# Reading a minibinder's interface with an ArsR family regulator

The target is an ArsR family transcriptional regulator from Alphaproteobacteria. Its binding site pairs an exposed strand with a helix bearing aromatic and charged side chains, flanked by loops.

Target sequence: MLNSRDLAILDVLQRDSDTPLADVGAKVHLSPSACSRRIAHLREAGYIRRNVAVIDRAKVGLPTTVFVTVSVRTHSAAWTEQFRQAVAGIPEIMEVYRLTGNIDYLLRIVLPSVDDYDRVYKALVSRIEMNVVCASIVMETVKSAESLPLHHAAAF

Starting minibinder, 94 residues: GRTSRHVEIEPKDPDEPMTLDVEQDGKAAAGVLVIRKGDNRHHVEMAHDDEKSAREAVRFLRVMIESFAKNVDSEVLEALDILLEAAGLPRALN

The two are predicted to dock like this:
Amino acid sequence: MLNSRDLAILDVLQRDSDTPLADVGAKVHLSPSACSRRIAHLREAGYIRRNVAVIDRAKVGLPTTVFVTVSVRTHSAAWTEQFRQAVAGIPEIMEVYRLTGNIDYLLRIVLPSVDDYDRVYKALVSRIEMNVVCASIVMETVKSAESLPLHHAAAF
Amino acid sequence: GRTSRHVEIEPKDPDEPMTLDVEQDGKAAAGVLVIRKGDNRHHVEMAHDDEKSAREAVRFLRVMIESFAKNVDSEVLEALDILLEAAGLPRALN
Repeated sequence: MLNSRDLAILDVLQRDSDTPLADVGAKVHLSPSACSRRIAHLREAGYIRRNVAVIDRAKVGLPTTVFVTVSVRTHSAAWTEQFRQAVAGIPEIMEVYRLTGNIDYLLRIVLPSVDDYDRVYKALVSRIEMNVVCASIVMETVKSAESLPLHHAAAF
Repeated sequence: GRTSRHVEIEPKDPDEPMTLDVEQDGKAAAGVLVIRKGDNRHHVEMAHDDEKSAREAVRFLRVMIESFAKNVDSEVLEALDILLEAAGLPRALN
């Protein structure tokens, strides 16, 4: 069960998980040992899933994002399973969302450059038939929030 | 001042007809490449209103055209030039 201090701890850690316990404690009005116990509970309960490094995509040569929308003529169970397998086999496809409305799927593809999109497209169409595929490159990332809006969680 | 161009592109695979449509209005420009196979379609869509975006738009469209078209002829290059000229760029980046 989350209380307001647990939410405050999560808010601090989601912005910088390397924040020292003393600094977390100062912000949430707990001793470092109390913070440590609450953080351990948050991890055990699954509120904190894991710690990962956030990598600068441009510095590692992956600055290009292409969004792809997919519509299908027949949305059968067999097709859905083939699609899941097809996208799972392509590491450049970072996220796939099934949507309501006229578009069935939205894909986020990360690449070294637009030159590499063709290979990903051909890999996908070799594995699964799609009715309409619309590809658009990201010209600018206007917002990319890494912190969840935890004020909605405090409304218990 | 709106300019538009529609190009029928000869494909490598005769079962995959291709079209390129470009449109320009001031510094804003858009391009849509459509590759068809039967009732299926692949749209490659670009829009831009600045120099950096224009370069990426033309590059993306050109790469896809080179991959699926028999050749990149003058009519295709002229259409891509509309996207470049909207941003004040030199004709044909190659």

The structures are computed, and every verdict on binding is a prediction from a modeled interface rather than a measurement.

At the start, the binder's fourth strand forms backbone hydrogen bonds with target Asn131, Val133 and Ala135. Its first helix lies against the target helix from Val114 to Lys122. Each mutant is made from, and compared with, the best binder so far, called the template.

## 1. What does Ser67→Arg do?

This mutant is predicted to bind worse. Ser67, on the binder helix, hydrogen-bonds to target Asp118 and Lys122, while the arginine version has no reliable pose. A long, positive side chain probably fits poorly beside that lysine.

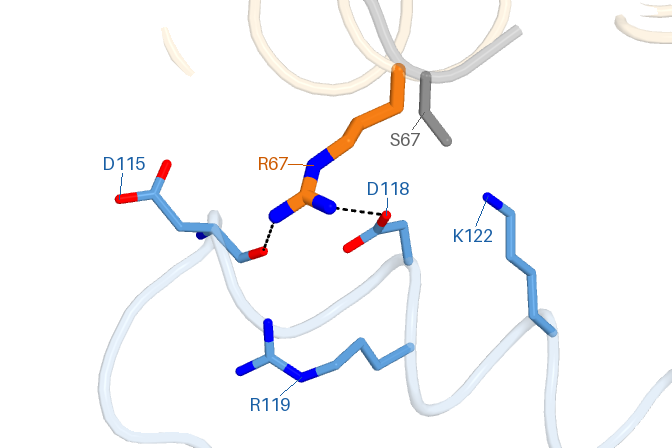
Ser67→Arg near target Asp118 and Lys122, with the old side chain gray, the new one orange and target residues blue. Each close-up shows one of several predicted models, with close polar atoms joined by dashes; a bond that most other predictions lack is treated as absent in the text.

## 2. How does His42→Val/Ala47→Phe/Ser53→Leu fare?

It is expected to be a far weaker binder, and cannot be placed with confidence. On the binder strand, His42 hydrogen-bonds to target Tyr117 and Tyr121, which valine's side chain cannot do. Binder Ala47 and Ser53 only graze target Met139, and both gain bulk. Any of the three edits could contribute.

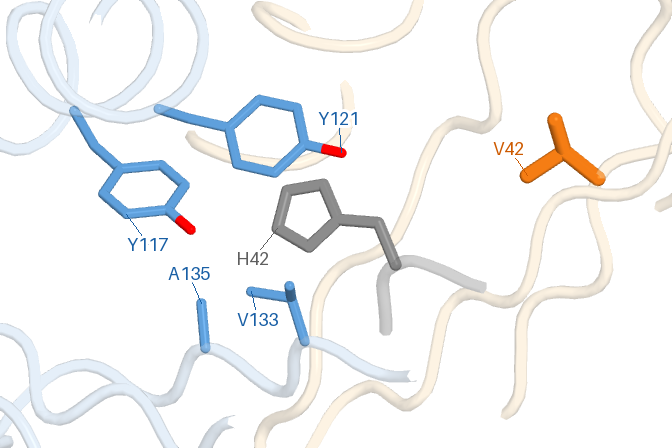
His42→Val, laid onto the template's pose, with target Tyr117, Tyr121 and Val133.

## 3. What about Ala30→Ser/Glu45→Asn/Ser67→Lys?

Predicted binding is far worse, with no dependable pose. In the template, Ala30 makes no steady target contact, while Glu45 rests against target Cys134. Lysine at 67 may repeat arginine's trouble near target Lys122, though its effect is not isolated.

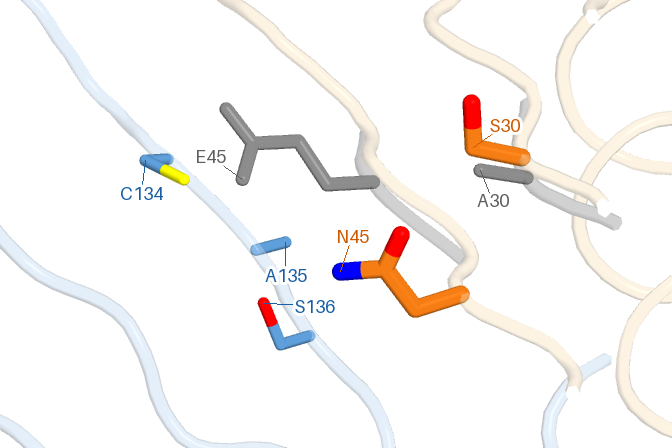
Glu45→Asn and Ala30→Ser, overlaid on the template's pose, with target Cys134, Ala135 and Ser136.

## 4. What comes of His42→Met/His43→Val/Met64→Lys?

This combination is predicted to bind far worse, and its position on the target is uncertain. It removes the His42 ring from the target tyrosines and the His43 ring from target Cys134. It also puts a charge where binder Met64 lies against target Tyr117 and Asp118. These costs cannot be separated.

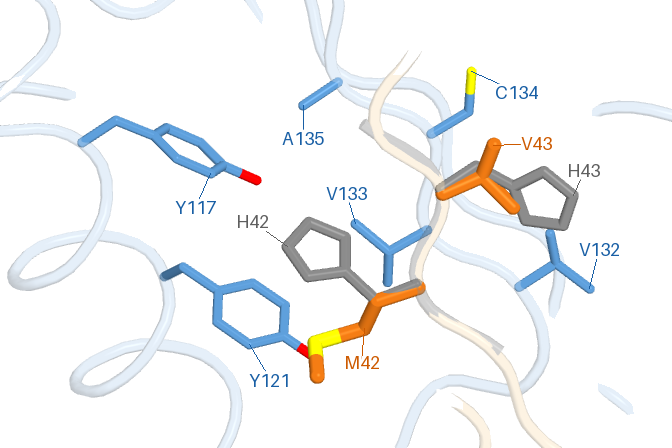
His42→Met and His43→Val, laid onto the template's pose, with target Tyr117, Tyr121 and Cys134.

## 5. Does Arg41→Val matter?

Predicted binding is about the same, so the starting design remains the template. Both residues hydrogen-bond to target Asn131 and Val133 through the backbone, a strand pairing that does not need arginine's side chain.

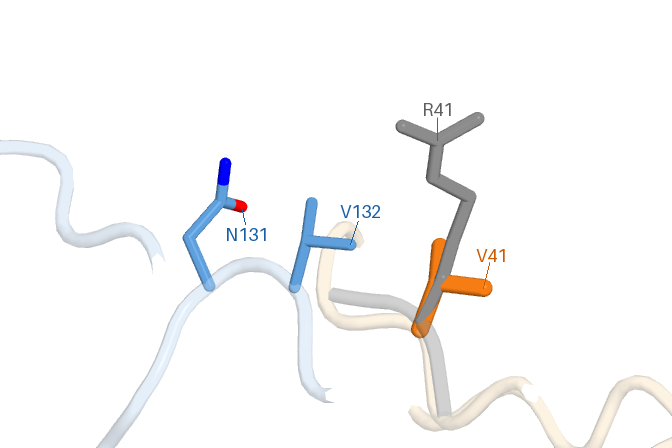
Arg41→Val beside target Asn131 and Val132.

## 6. What happens with Arg59→Leu?

The mutant is expected to be a weaker binder. Arg59, on the binder helix, leans on target Val114 and forms a salt bridge with Asp115. Leucine cannot pair with that charge, a plausible cause, although the mutant gives no trustworthy pose to inspect.

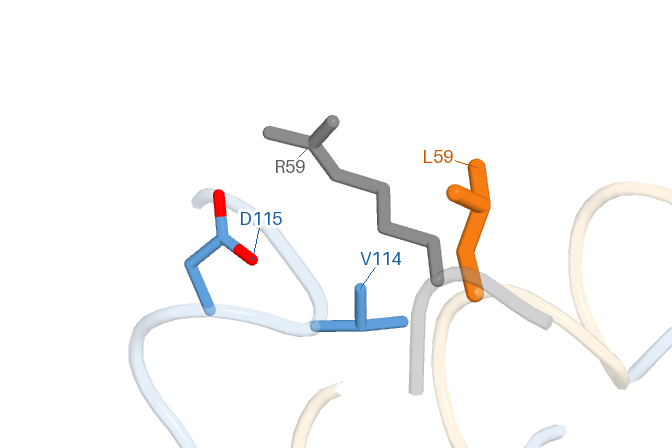
Arg59→Leu beside target Val114 and Asp115.

## 7. How does Phe68→Tyr fare?

It is predicted to bind better and becomes the template. Phe68, on the binder helix, sits against target Tyr121 and Lys122. Tyrosine keeps those contacts and adds packing and a hydrogen bond with target Asp118. Its hydroxyl apparently suits this partly aromatic, partly charged patch, even though binder Ser67 loses its bond to Lys122.

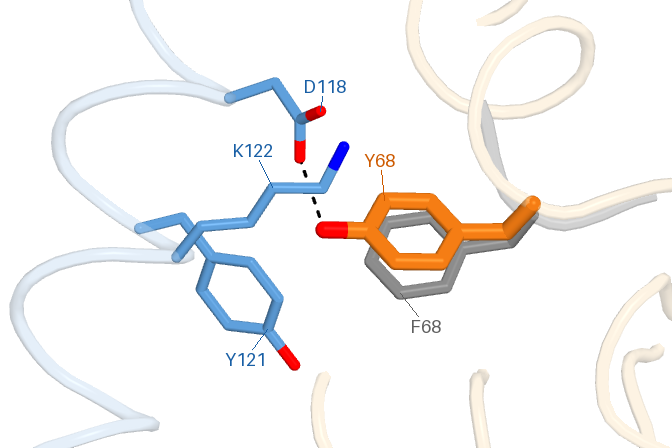
Phe68→Tyr with target Asp118, Tyr121 and Lys122.

## 8. What does Asn40→Glu/His43→Trp/Ser53→Trp do?

The prediction is for worse binding. Binder Asn40 hydrogen-bonds to target Arg73 and Glu129, whereas glutamate loses both bonds and brings a like charge close to Glu129. Binder Trp43 keeps histidine's contacts, and Trp53 gains packing and a hydrogen bond with target Met139, which binder Glu56 stops touching. Repulsion may outweigh the gains, including a salt bridge from binder Asp39 to Arg73, but no edit is tested alone.

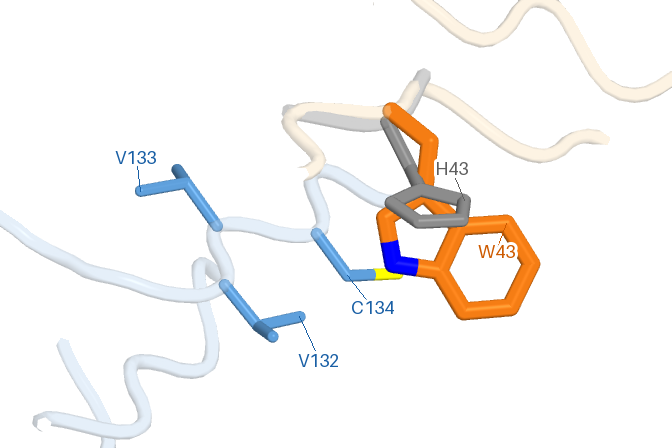
His43→Trp with target Val132, Val133 and Cys134.

## 9. What about His42→Phe?

A far weaker binder is expected. In this template, His42 nestles against target Tyr121 and Val133 and hydrogen-bonds to Tyr121 and the Met130 backbone. Phenylalanine offers a ring without polar atoms, and no convincing pose emerges. Histidine's compact, hydrogen-bonding ring seems important, which also fits the mutants carrying valine or methionine here.

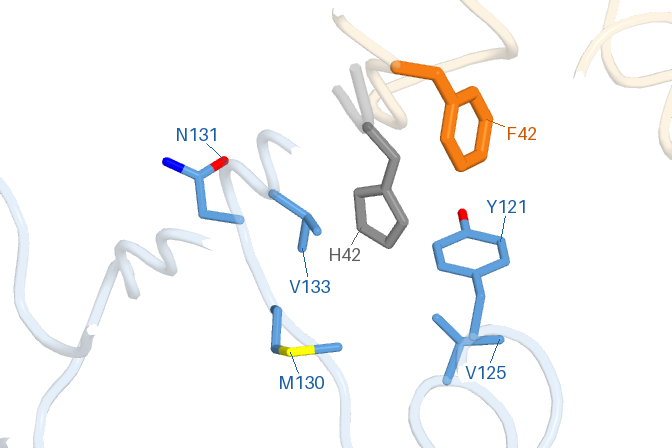
His42→Phe, overlaid on the template's pose, with target Tyr121, Met130 and Val133.

## 10. Does Arg41→Glu matter?

This mutant is predicted to bind better, and Glu41 joins Tyr68 in the template. The backbone bonds to target Asn131 and Val133 are unchanged, so the contacts do not explain the gain. Since valine made no clear difference, the negative charge may help through longer-range attraction.

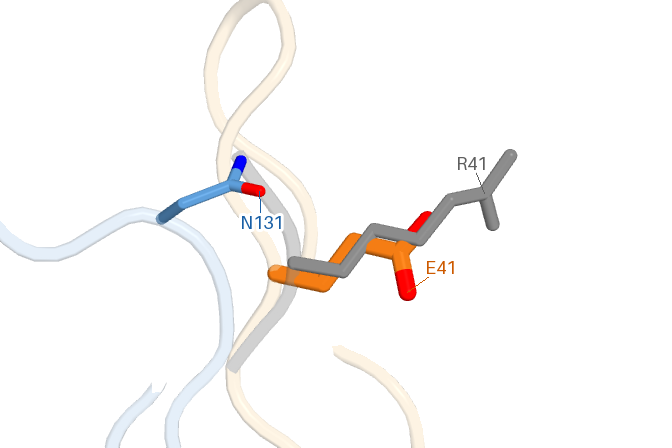
Arg41→Glu beside target Asn131.

## 11. What comes of Ala57→Leu/Arg59→Lys/Tyr68→His?

These helix edits are expected to give a weaker binder. Lys59 still touches target Val114 but lacks the salt bridge to Asp115. His68 keeps the hydrogen bond to target Asp118 but loses packing against Lys122, and Leu57 gives up a faint contact with target Met139. The losses at 59 and 68 are plausible causes, though neither is isolated.

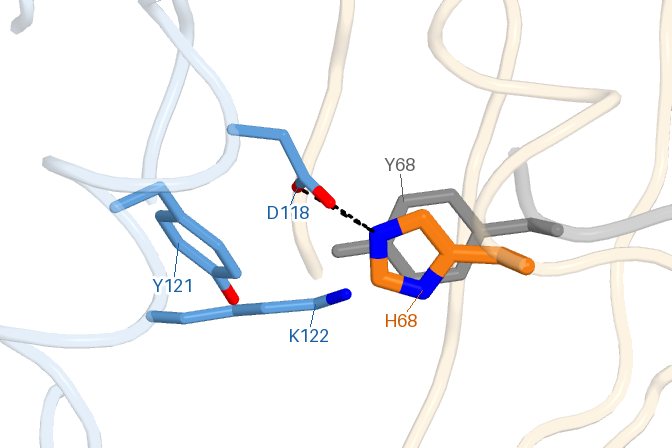
Tyr68→His with target Asp118, Tyr121 and Lys122.

## 12. What happens with Val63→Ser?

Predicted binding is essentially unchanged, and valine stays. Both residues reach target Asp115 from the binder helix, and serine adds a hydrogen bond to it. That bond may simply replace one to water.

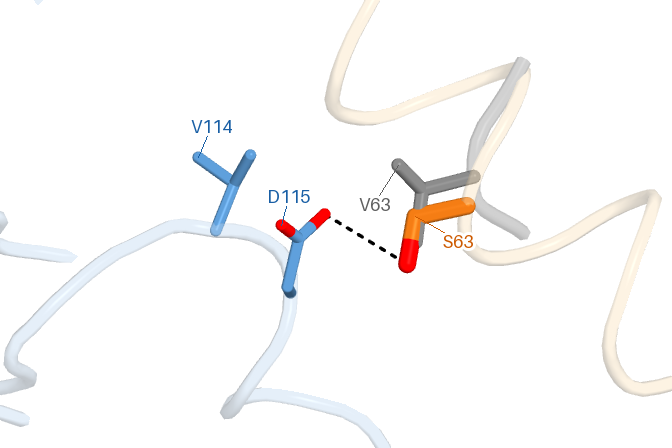
Val63→Ser beside target Val114 and Asp115.

## 13. How does Val44→Ile fare?

It is expected to bind about as well as the template. Val44, on the binder strand, just brushes target Ala135, while the longer isoleucine reaches target Tyr117. The added contact appears to count for little, and the edit is not kept.

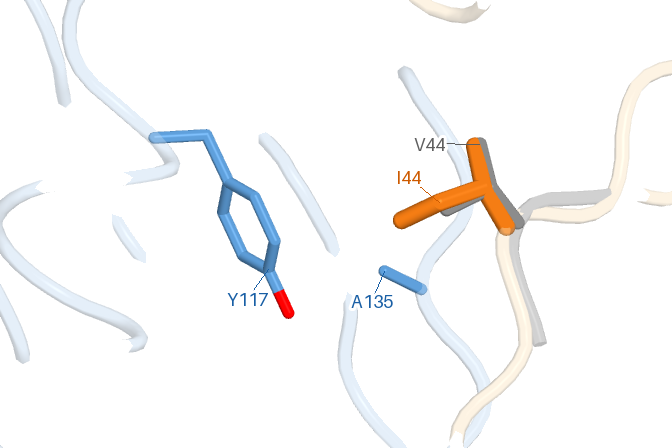
Val44→Ile with target Tyr117 and Ala135.

## 14. What does Asn40→Asp do?

The prediction hardly moves, so asparagine remains. Binder Asn40 hydrogen-bonds to target Arg73, Glu129 and Asn131. Aspartate keeps the Asn131 bond and forms a salt bridge with Arg73 but loses Glu129, perhaps an even trade between oppositely charged neighbors.

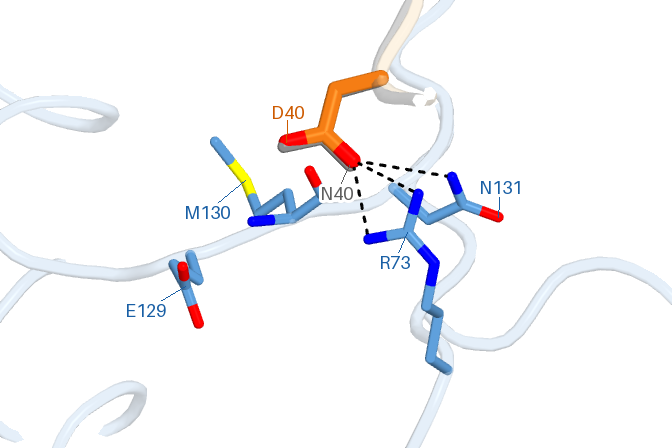
Asn40→Asp among target Arg73, Glu129 and Asn131.

## 15. Does Glu45→Asp matter?

Binding is predicted to be much the same, and the template stands. The shorter side chain loses contact with target Cys134, but the backbone bond to target Ala135 survives. That pairing may be this position's main contribution.

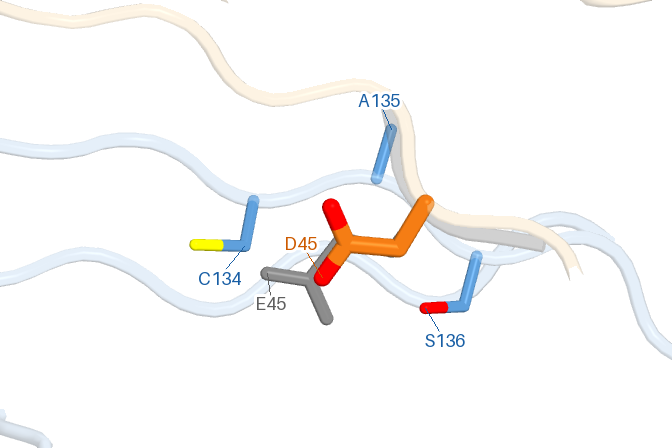
Glu45→Asp with target Cys134, Ala135 and Ser136.

## 16. What about His43→Met?

This mutant is expected to be a comparable binder and is not carried forward. Methionine preserves the backbone bonds to target Val133 and Ala135 and the packing against Cys134. Unlike position 42, this spot seems not to need histidine.

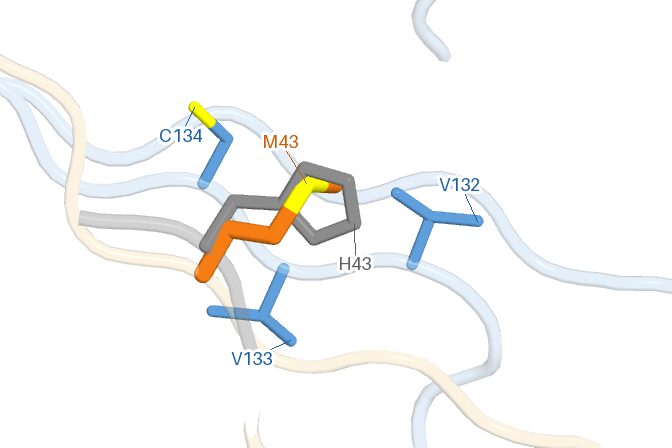
His43→Met with target Val132, Val133 and Cys134.

## 17. What happens with Val63→Asn?

Predicted binding stays level, and valine is retained. Asparagine rests against target Asp115 as valine does, while binder Ser67 regains its bond to target Lys122. Together with the serine mutant, this suggests position 63 tolerates small polar residues.

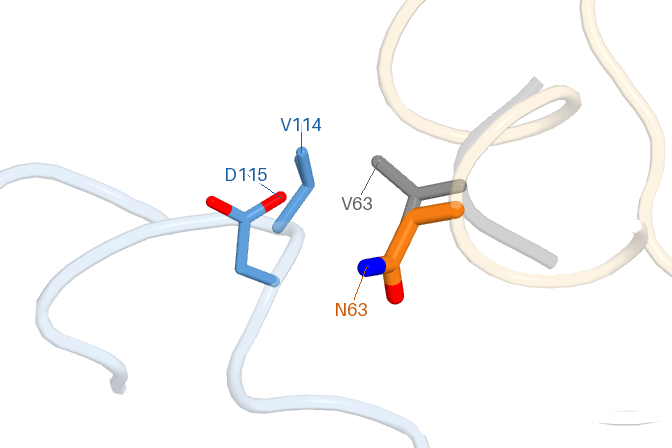
Val63→Asn beside target Val114 and Asp115.

## 18. How does Thr3→Val/Met46→Val/Glu56→Leu fare?

It is expected to be a stronger binder, and all three edits enter the template. On the binder helix, Glu56 touches target Met139, whereas leucine lies against both Ile137 and Met139. Binder Val46 only skims Ile137, where Met46 had no steady contact, and position 3 has none before or after. A nonpolar residue on a nonpolar patch is a likely explanation, but the credit belongs to the set.

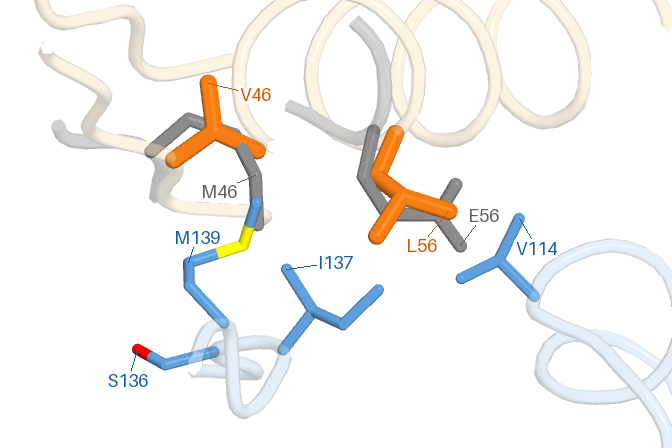
Glu56→Leu and Met46→Val with target Val114, Ile137 and Met139.

## What does this target want from a binder?

The best design is mutant 18, carrying Thr3→Val/Arg41→Glu/Met46→Val/Glu56→Leu/Phe68→Tyr. It is predicted to bind far better than the start.

Final sequence: GRVSRHVEIEPKDPDEPMTLDVEQDGKAAAGVLVIRKGDNEHHVEVAHDDEKSARLAVRFLRVMIESYAKNVDSEVLEALDILLEAAGLPRALN

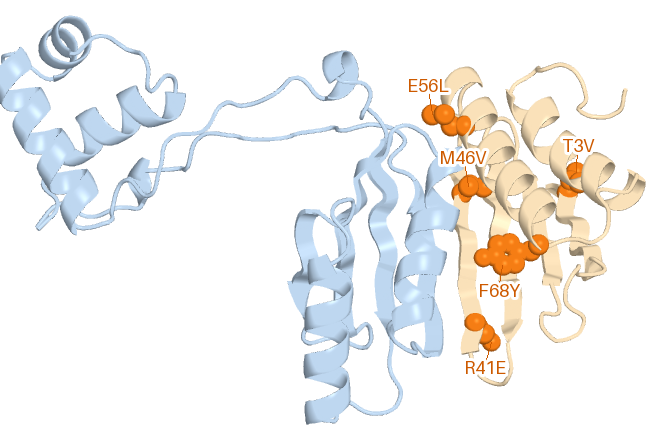
The final complex, with the target pale blue, the binder pale orange and side chains that differ from the start as orange spheres.

The predictions favor a binder strand whose backbone at 41, 43 and 45 pairs with target Asn131, Val133 and Ala135. Those side chains have some freedom, with glutamate preferred at 41. Position 42 favors histidine against target Tyr117 and Tyr121, and position 40 accepts asparagine or aspartate.

Along the binder helix, they favor matching the target's chemistry. Nonpolar Leu56 and Phe60 cover the patch around target Ile137, and Met64 lies against target Tyr117, though none is tested alone. Arg59 pairs with target Asp115, while small Ser67 and aromatic Tyr68 offer hydroxyls to target Asp118.

The predictions disfavor nonpolar replacements for His42, losing the salt bridge at 59 and long, positive side chains at 67. Less certainly, they also disfavor glutamate at 40, close to target Glu129.